# Substitutions in a nanobody directed at a bacterial phospholipase

The target is a bacterial phospholipase: MNSYKYGIYLPESYNPAADKDWPLILFLHGAGEKGNNLELLKRQGLPKYLSARKDFPFVVAYPQCPRQAHWHPSLLNEWLEEVLTKVKADKTRLYLTGISMGGYGTWHWAAANPEKFAAILPICGGGEVNKAARLVHMPVWAFHGAKDDIVPLSETTDMVTAVRALGGNPKLTVYPDLRHDSWTVTYNNPAIYDWLLQHKRNGNEHT

The starting nanobody, numbered sequentially rather than by an antibody scheme: DVQLQASGGGSVQAGGSLRLSCVASQNIVKSYMLGWYRQVPGSQRERVALIIKDKIEYAGSVEGRFTISRDNAKNSIYLQMNNLKPEDSAVYYCRAKSFRAYWGQGTQVTVSS

Here is the predicted structure of the unmutated complex.
């Protein structure tokens, strides 16, 4: 049973009656957007980027974490089950991204349920390196500011290093002059969306 | 909370050897990412050697000369440093990470030419 409030972005050409399933991005916000007011979700990250866009070629779903909680994979799974009843999503093209607390959420959820996602974009977060073996087949493109004084760069590089050492091929972009806001530049880069669309989950495989 | 105590540093002539030890206050589980790092004044810490599960990686500058190992019964991590060079002089730190990172206090290695 889903316990999150959430927003959904639909592309301008989205038609629930059409025989078309869409790629779906799941976005996890940071600690500053916790609460019970969905308008907070548009202040940062992908929902902010989308507020000025009409023809973005993904369905995007973005839950709101309650103030005294953190992202937890089991609750996110229940939320995702509800989202998939509400939109025509291509289940082979589910993508996960998040910023700060949501960057941690991205690493945690993908490690807990690697079979669900075609690719992930964790930004200025970190995870449990003892779970890195779960991600060796996951397409990962991680991002972090080198001067981040809220979440140290090592939180991302430890996860990337662990996944790589265990046989994965994660990508990493470090912004040499950025601090904690490494997501605004990232979401403004059209190459990340092209990269996501290169990946497709086909049963037990990633492409 | 895990506490790490590093030891084994000292002064040595170029070509010599040192063995660094790092003792953990709690059992270090096999899935921890374990490593040795070094730092010279004015620089960032750099990774020298890494263990995760059964995989070991070295920085290119030390490969073939340094060997990282672990002893789970003694809650210990080691760095055997052979054929030392003056550019290996640094403070060496051990590190253990699962979710949180834990650092040793550092041990000085000085290699004279």
């Amino acid at each position: 049973m889903n316990s999150y409030k959430y927003g959904i972005y639909l592309p301008e050409s989205y038609n629930p009656a059409a025989d078309k399933d869409w790629p779906l991005i799941l976005f996890l916000h940071g600690a500053g957007e916790k609460g019970n007011n969905l308008e907070l979700l548009k202040r940062q990250g992908l929902p902010k980027y989308l507020s000025a866009r009409k023809d973005f070629p993904f369905v995007v779903a973005y839950p709101q974490c309650p103030r005294q909680a953190h992202w937890h994979p089991s609750l996110l799974n229940e939320w995702l089950e509800e989202v998939l009843t509400k939109v025509k999503a291509d289940k082979t093209r589910l993508y996960l991204t998040g910023i700060s607390m949501g960057g941690y959420g991205t690493w945690h959820w993908a490690a807990a349920n690697p079979e669900k996602f075609a690719a992930i974009l964790p930004i200025c977060g970190g995870g449990e390196v003892n779970k890195a073996a779960r991600l060796v087949h996951m397409p990962v493109w991680a991002f972090h500011g080198a001067k981040d004084d809220i979440v140290p760069l090592s939180e991302t590089t430890d996860m990337v290093t662990a996944v790589r050492a265990l046989g994965g091929n994660p990508k990493l972009t470090v912004y040499p002059d950025l601090r904690h806001d490494s997501w605004t530049v990232t979401y403004n880069n059209p190459a990340i969306y092209d990269w996501l669309l290169q990946h497709k989950r086909n049963g037990n495989e990633h492409t | 909370d895990v506490q790490l105590q590093a030891s084994g540093g000292g002064s040595v002539q170029a070509g010599g050897s040192l063995r660094l030890s790092c003792v953990a206050s709690q059992n270090i589980v096999k899935s921890y990412m374990l490593g040795w790092y070094r730092q010279v004044p004015g620089s960032q810490r750099e990774r020298v050697a890494l263990i995760i599960k059964d995989k070991i990686e070295y920085a290119g500058s030390v490969e073939g000369r340094f060997t990282i190992s672990r002893d789970n019964a003694k809650n210990s991590i080691y760095l055997q440093m052979n054929n030392l060079k003056p550019e290996d002089s640094a403070v060496y730190y051990c590190r253990a990470k699962s979710f949180r990172a834990y650092w040793g206090q550092g041990t000085q290695v000085t290699v004279s030419s």

All structures and binding effects described here are computed, not measured.

Variant 1. With binder Arg95 to Ser, in CDR3, the modelled complex seems far more loosely bound. Arg95 forms a salt bridge with target Asp158, whereas the serine variant has no reliable placement on the target. A short, neutral side chain presumably can neither reach that carboxylate nor offset its charge. The starting design remains the parent sequence.

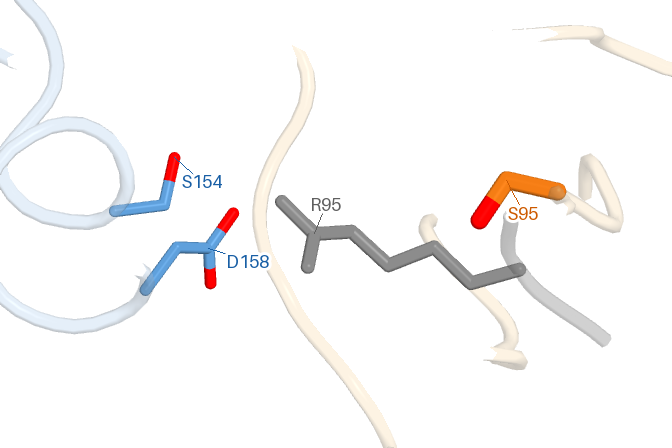
Binder Arg95 to Ser, with the old side chain in gray, the new one in orange, and target Ser154 and Asp158 in blue. In every panel, a dashed line is a polar contact in that particular model; the text follows the consensus of the predictions, so the two can differ.

Variant 2. The binder with Arg95 to Lys is a weaker predicted hit than the parent sequence. The penalty is smaller than for serine, but the model again finds no dependable pose. Charge alone appears insufficient opposite target Asp158. Arginine reaches farther than lysine, and its flat guanidinium group can engage both oxygens of a carboxylate. Arg95 stays.

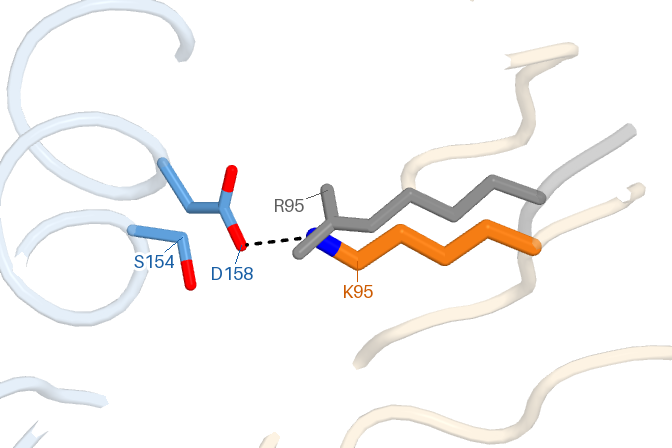
Binder Arg95 to Lys, beside target Ser154 and Asp158.

Variant 3. Changing binder Ser98 to Ala, in CDR3, pushes predicted binding upward. Both residues make a backbone-to-backbone hydrogen bond with target Val129, and alanine also rests against target Asn130. The serine hydroxyl thus seems dispensable, and a plain methyl group may fit this surface more closely. Ala98 enters the parent sequence.

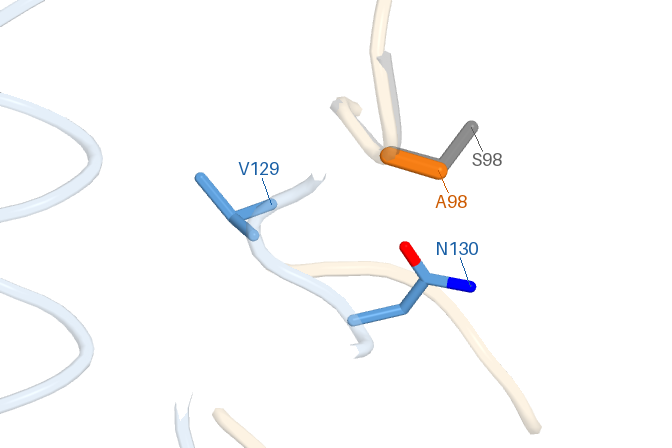
Binder Ser98 to Ala, with target Val129 and Asn130.

Variant 4. The computed verdict on binder Phe99 to Glu, in CDR3, is greatly reduced binding. The phenyl ring lies against target Tyr104, Gly127 and Glu128, while the variant's position is uncertain. Glutamate removes a broad nonpolar face and would bring a negative charge near target Glu128, either of which could account for the loss. Phe99 is retained.

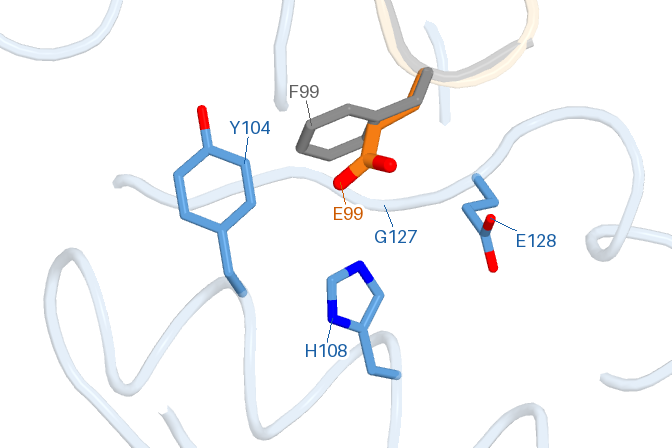
Binder Phe99 to Glu, with target Tyr104, His108, Gly127 and Glu128.

Variant 5. With binder Leu50 to Gln and Phe99 to Tyr, the predicted complex seems much more loosely bound. In the parent sequence, Leu50 of CDR2 only grazes target Thr161, and Phe99 meets the patch around target Tyr104. The variant cannot be placed with confidence. Both substitutions add polar groups that may be costly to bury, but their effects cannot be separated. Neither is kept.

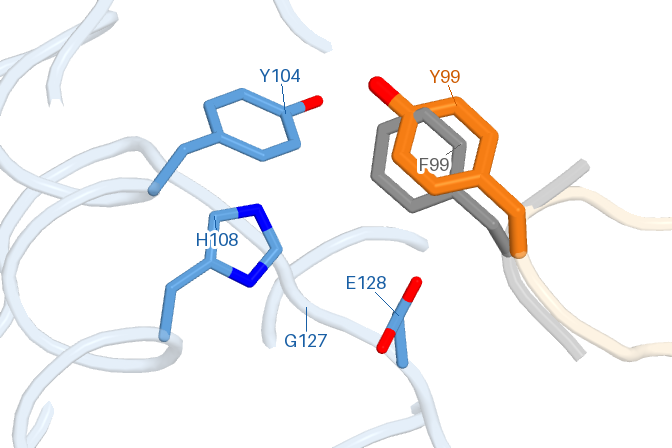
Binder Phe99 to Tyr, overlaid on the parent pose, with target Tyr104, His108, Gly127 and Glu128.

Variant 6. The binder with Ser31 to Val and Arg95 to Lys is predicted to be a far weaker hit than the parent sequence. Ser31, in CDR1, brushes target Asn130, and Arg95 pairs with target Asp158. No trustworthy pose survives their replacement. Lys95 is already unfavorable alone in variant 2, and valine may deepen the loss, although the parent sequences differ. Both substitutions are dropped.

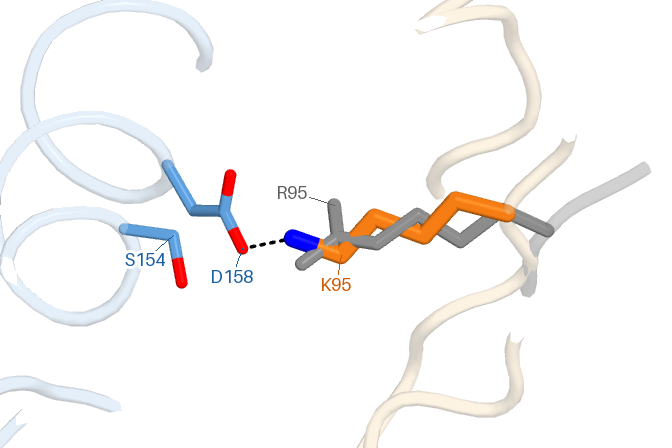
Binder Arg95 to Lys, shown with target Ser154 and Asp158.

Variant 7. Together, binder Ile52 to Leu, Arg95 to Gln and Phe99 to Asp push predicted binding sharply downward. Ile52, in CDR2, sits against the nonpolar target residues Ala162 and Leu166. How leucine would fit there is unknown, because the variant's pose is unresolved. Losing the charge opposite target Asp158 and placing an acid near target Glu128 echo variants 1 and 4, so leucine need not be responsible. The parent sequence stands.

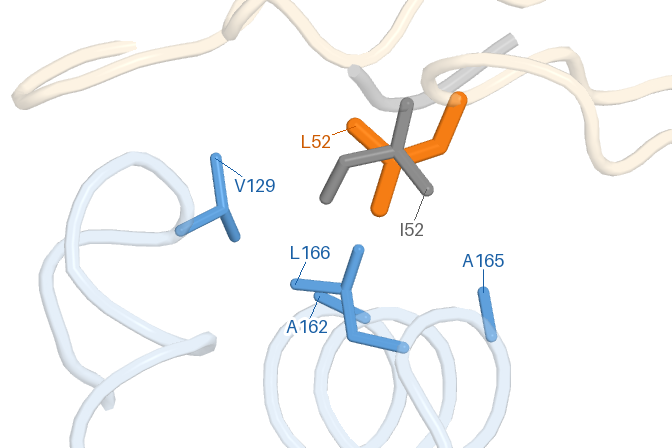
Binder Ile52 to Leu, with target Val129, Ala162, Ala165 and Leu166.

Variant 8. The modelled verdict on binder Ser31 to Lys and Arg95 to Val is much reduced binding. The light touch on target Asn130 and the salt bridge to target Asp158 give way to an ill-defined complex. Valine cannot pair with a carboxylate, which is a plausible cause given the other results at position 95. The share due to Lys31 is unknown, and neither substitution is carried forward.

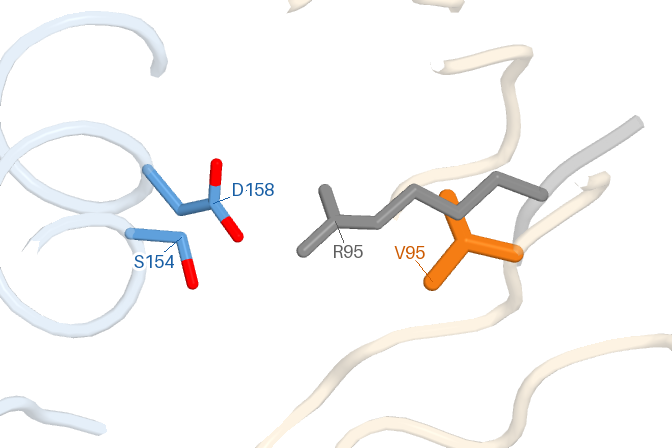
Binder Arg95 to Val, beside target Ser154 and Asp158.

Variant 9. With binder Lys55 to Tyr and Glu57 to Arg, both in CDR2, the computed complex seems far more loosely bound. Tyr55 keeps the lysine's contact with target Leu166 and adds target Ala165. Arg57 hydrogen-bonds to the backbone of that alanine, against which Glu57 packs in the parent sequence. Binder Met33, in CDR1, meanwhile shifts from target Asp158 to Thr161. These contacts do not explain so large a loss, though repulsion between the new arginine and nearby target Arg164 is one possibility. The pair is set aside.

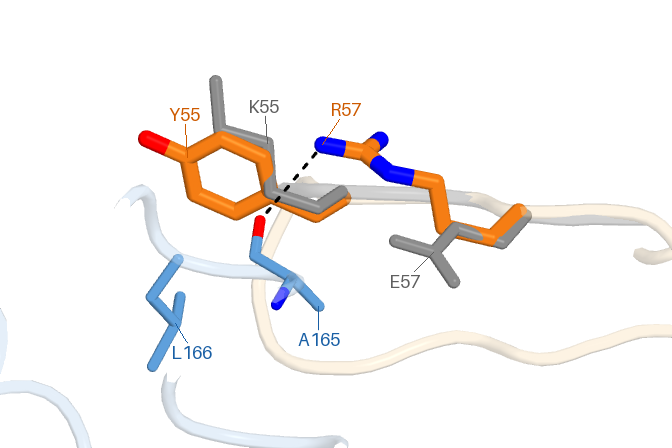
Binder Lys55 to Tyr and Glu57 to Arg, with target Ala165 and Leu166.

Variant 10. The binder with Ser31 to Asp and Lys53 to Gln is a stronger predicted hit than the parent sequence. Asp31 settles against target Asn130, which serine scarcely reaches, and Gln53 in CDR2 preserves the lysine's packing with target Leu166. The gain may come from the fuller polar contact, from removing a charge beside a nonpolar residue, or from both. The two substitutions join the parent sequence.

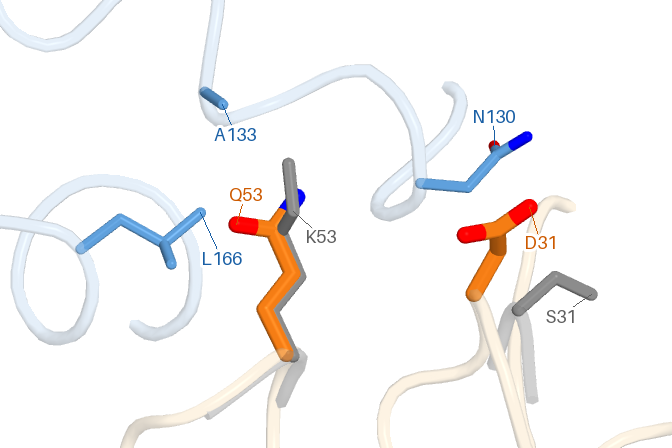
Binder Lys53 to Gln and Ser31 to Asp, with target Asn130, Ala133 and Leu166.

Variant 11. In combination, binder Ile52 to Asp, Lys97 to Asn and Ala98 to Trp drive expected binding steeply downward. Lys97, in CDR3, lies along target Val129 and forms salt bridges with target Glu155 and Asp158, which neutral asparagine cannot do. Asp52 would put a charge on a nonpolar patch, and Trp98 might crowd the backbone hydrogen bond to target Val129. Without a credible pose these explanations remain conjectures. None of the substitutions is adopted.

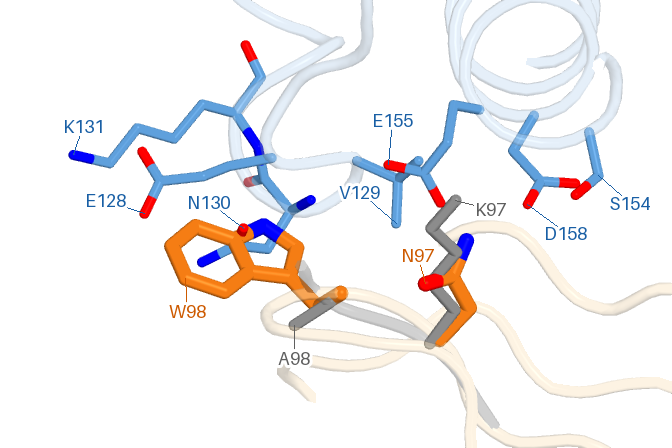
Binder Ala98 to Trp and Lys97 to Asn, overlaid on the parent pose, with target residues including Val129, Asn130, Glu155 and Asp158.

Variant 12. The predicted verdict on binder Ile52 to Tyr, Lys97 to Arg and Phe99 to Leu is greatly reduced binding. Tyr52 keeps the isoleucine's contacts, extends to target Val129 and Ala165, and hydrogen-bonds to the Val129 backbone. Arg97 keeps the salt bridges and adds hydrogen bonds to the backbone of target Gly127 and Ser154. Leu99, however, touches only target Glu128, whereas Phe99 also covers Tyr104, His108 and Gly127. Lost ring packing or strain from the bulky tyrosine may outweigh the new contacts. The parent sequence is unchanged.

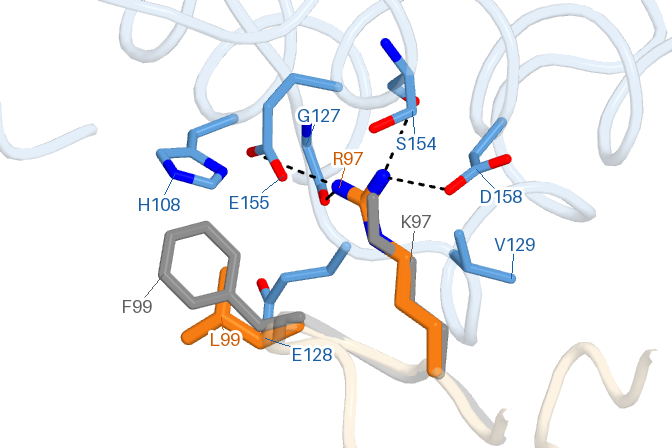
Binder Lys97 to Arg and Phe99 to Leu, with target residues including His108, Glu128, Glu155 and Asp158.

Variant 13. With binder Ile52 to Leu, Lys97 to Glu and Ala98 to Thr, the modelled complex seems much more loosely bound. No well-defined arrangement emerges. Glu97 would face target Glu155 and Asp158 with a like charge, which makes repulsion a likely contributor. Altered branching at position 52 and added bulk at position 98 may also matter. All three substitutions are discarded.

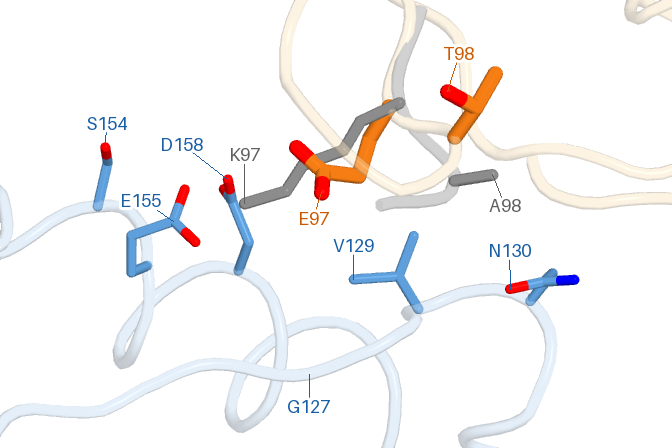
Binder Lys97 to Glu and Ala98 to Thr, overlaid on the parent pose, with target residues including Val129, Asn130, Glu155 and Asp158.

Variant 14. The binder with Tyr32 to Gly, Ile56 to Thr and Lys97 to Arg is computed to be a stronger hit than the parent sequence. Arg97 reproduces the lysine's packing on target Val129 and its salt bridges to target Glu155 and Asp158. Positions 32 in CDR1 and 56 in CDR2 make no persistent contact before or after. Binder Ala98 loses its hold on target Val129 and Asn130, and binder Phe99 leaves target Tyr104, so the contacts do not account for the gain. Better charge pairing or a change in loop shape is possible. All three substitutions are carried forward, and their result suggests that Arg97 alone does not explain variant 12.

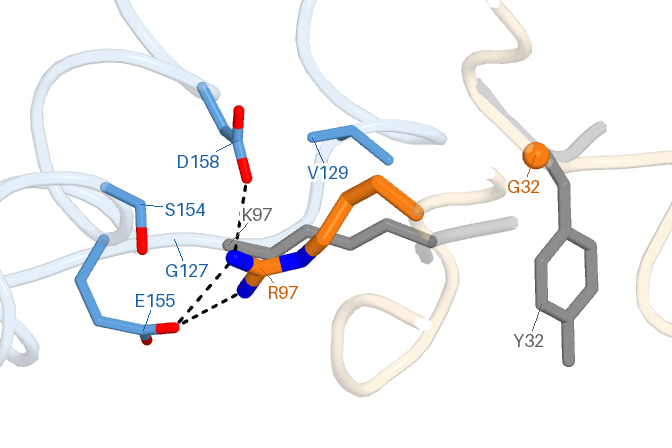
Binder Lys97 to Arg and Tyr32 to Gly, with target Gly127, Val129, Ser154, Glu155 and Asp158.

Variant 15. Jointly, binder Ile52 to Phe, Glu57 to Gln and Arg97 to Tyr push predicted binding far downward. In the parent sequence, Glu57 now forms a salt bridge with target Arg164, while Arg97 pairs with target Glu155 and Asp158. The variant neutralizes both binder residues and enlarges the side chain facing target Ala162 and Leu166. Its pose is indeterminate, and lost charge pairing is a likely but unisolated cause. The parent sequence is retained.

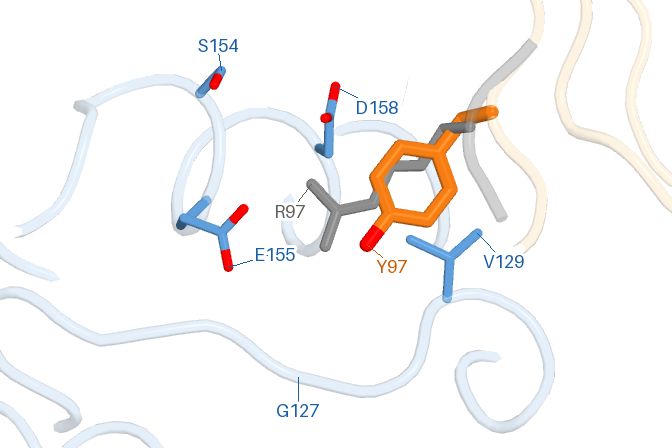
Binder Arg97 to Tyr, with target Gly127, Val129, Ser154, Glu155 and Asp158.

The best design overall is variant 14, which is predicted to bind far better than the starting nanobody and has a confidently modelled interface. It carries Ser31 to Asp, Tyr32 to Gly, Lys53 to Gln, Ile56 to Thr, Lys97 to Arg and Ser98 to Ala.

Its sequence is: DVQLQASGGGSVQAGGSLRLSCVASQNIVKDGMLGWYRQVPGSQRERVALIIQDKTEYAGSVEGRFTISRDNAKNSIYLQMNNLKPEDSAVYYCRARAFRAYWGQGTQVTVSS

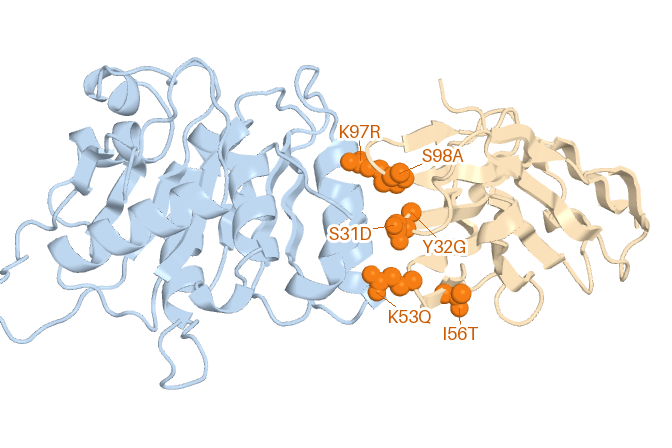
The final complex, with the target in pale blue, the binder in pale orange, and side chains that differ from the start as orange spheres.

The predictions favor, above all, long cationic side chains in CDR3 facing target Glu155 and Asp158. Binder position 95 prefers arginine even to lysine, while position 97 accepts either and holds arginine in the best design. Beside this charged center, binder Met33 packs against target Asp158, Thr161 and Ala162, and the medium-sized, nonpolar Ile52 covers target Ala162 and Leu166. Binder Gln53 and Lys55 also lean on Leu166. An acid at binder position 57 complements target Arg164, although the framework residue Arg47 leaves a like charge close to that arginine.

At the margins, the predictions favor a small alanine at binder position 98 and the combination of Asp31 with Gln53. Phenylalanine is the safest choice at position 99, since every variant replacing it fares much worse, though neither it nor Ala98 is a main contact in the final model. The changes to avoid are neutral or acidic residues at positions 95 and 97 and an acid at position 99. On the weaker evidence of combined substitutions, Ile52 and Glu57 are also best left in place, even when a replacement offers additional contacts.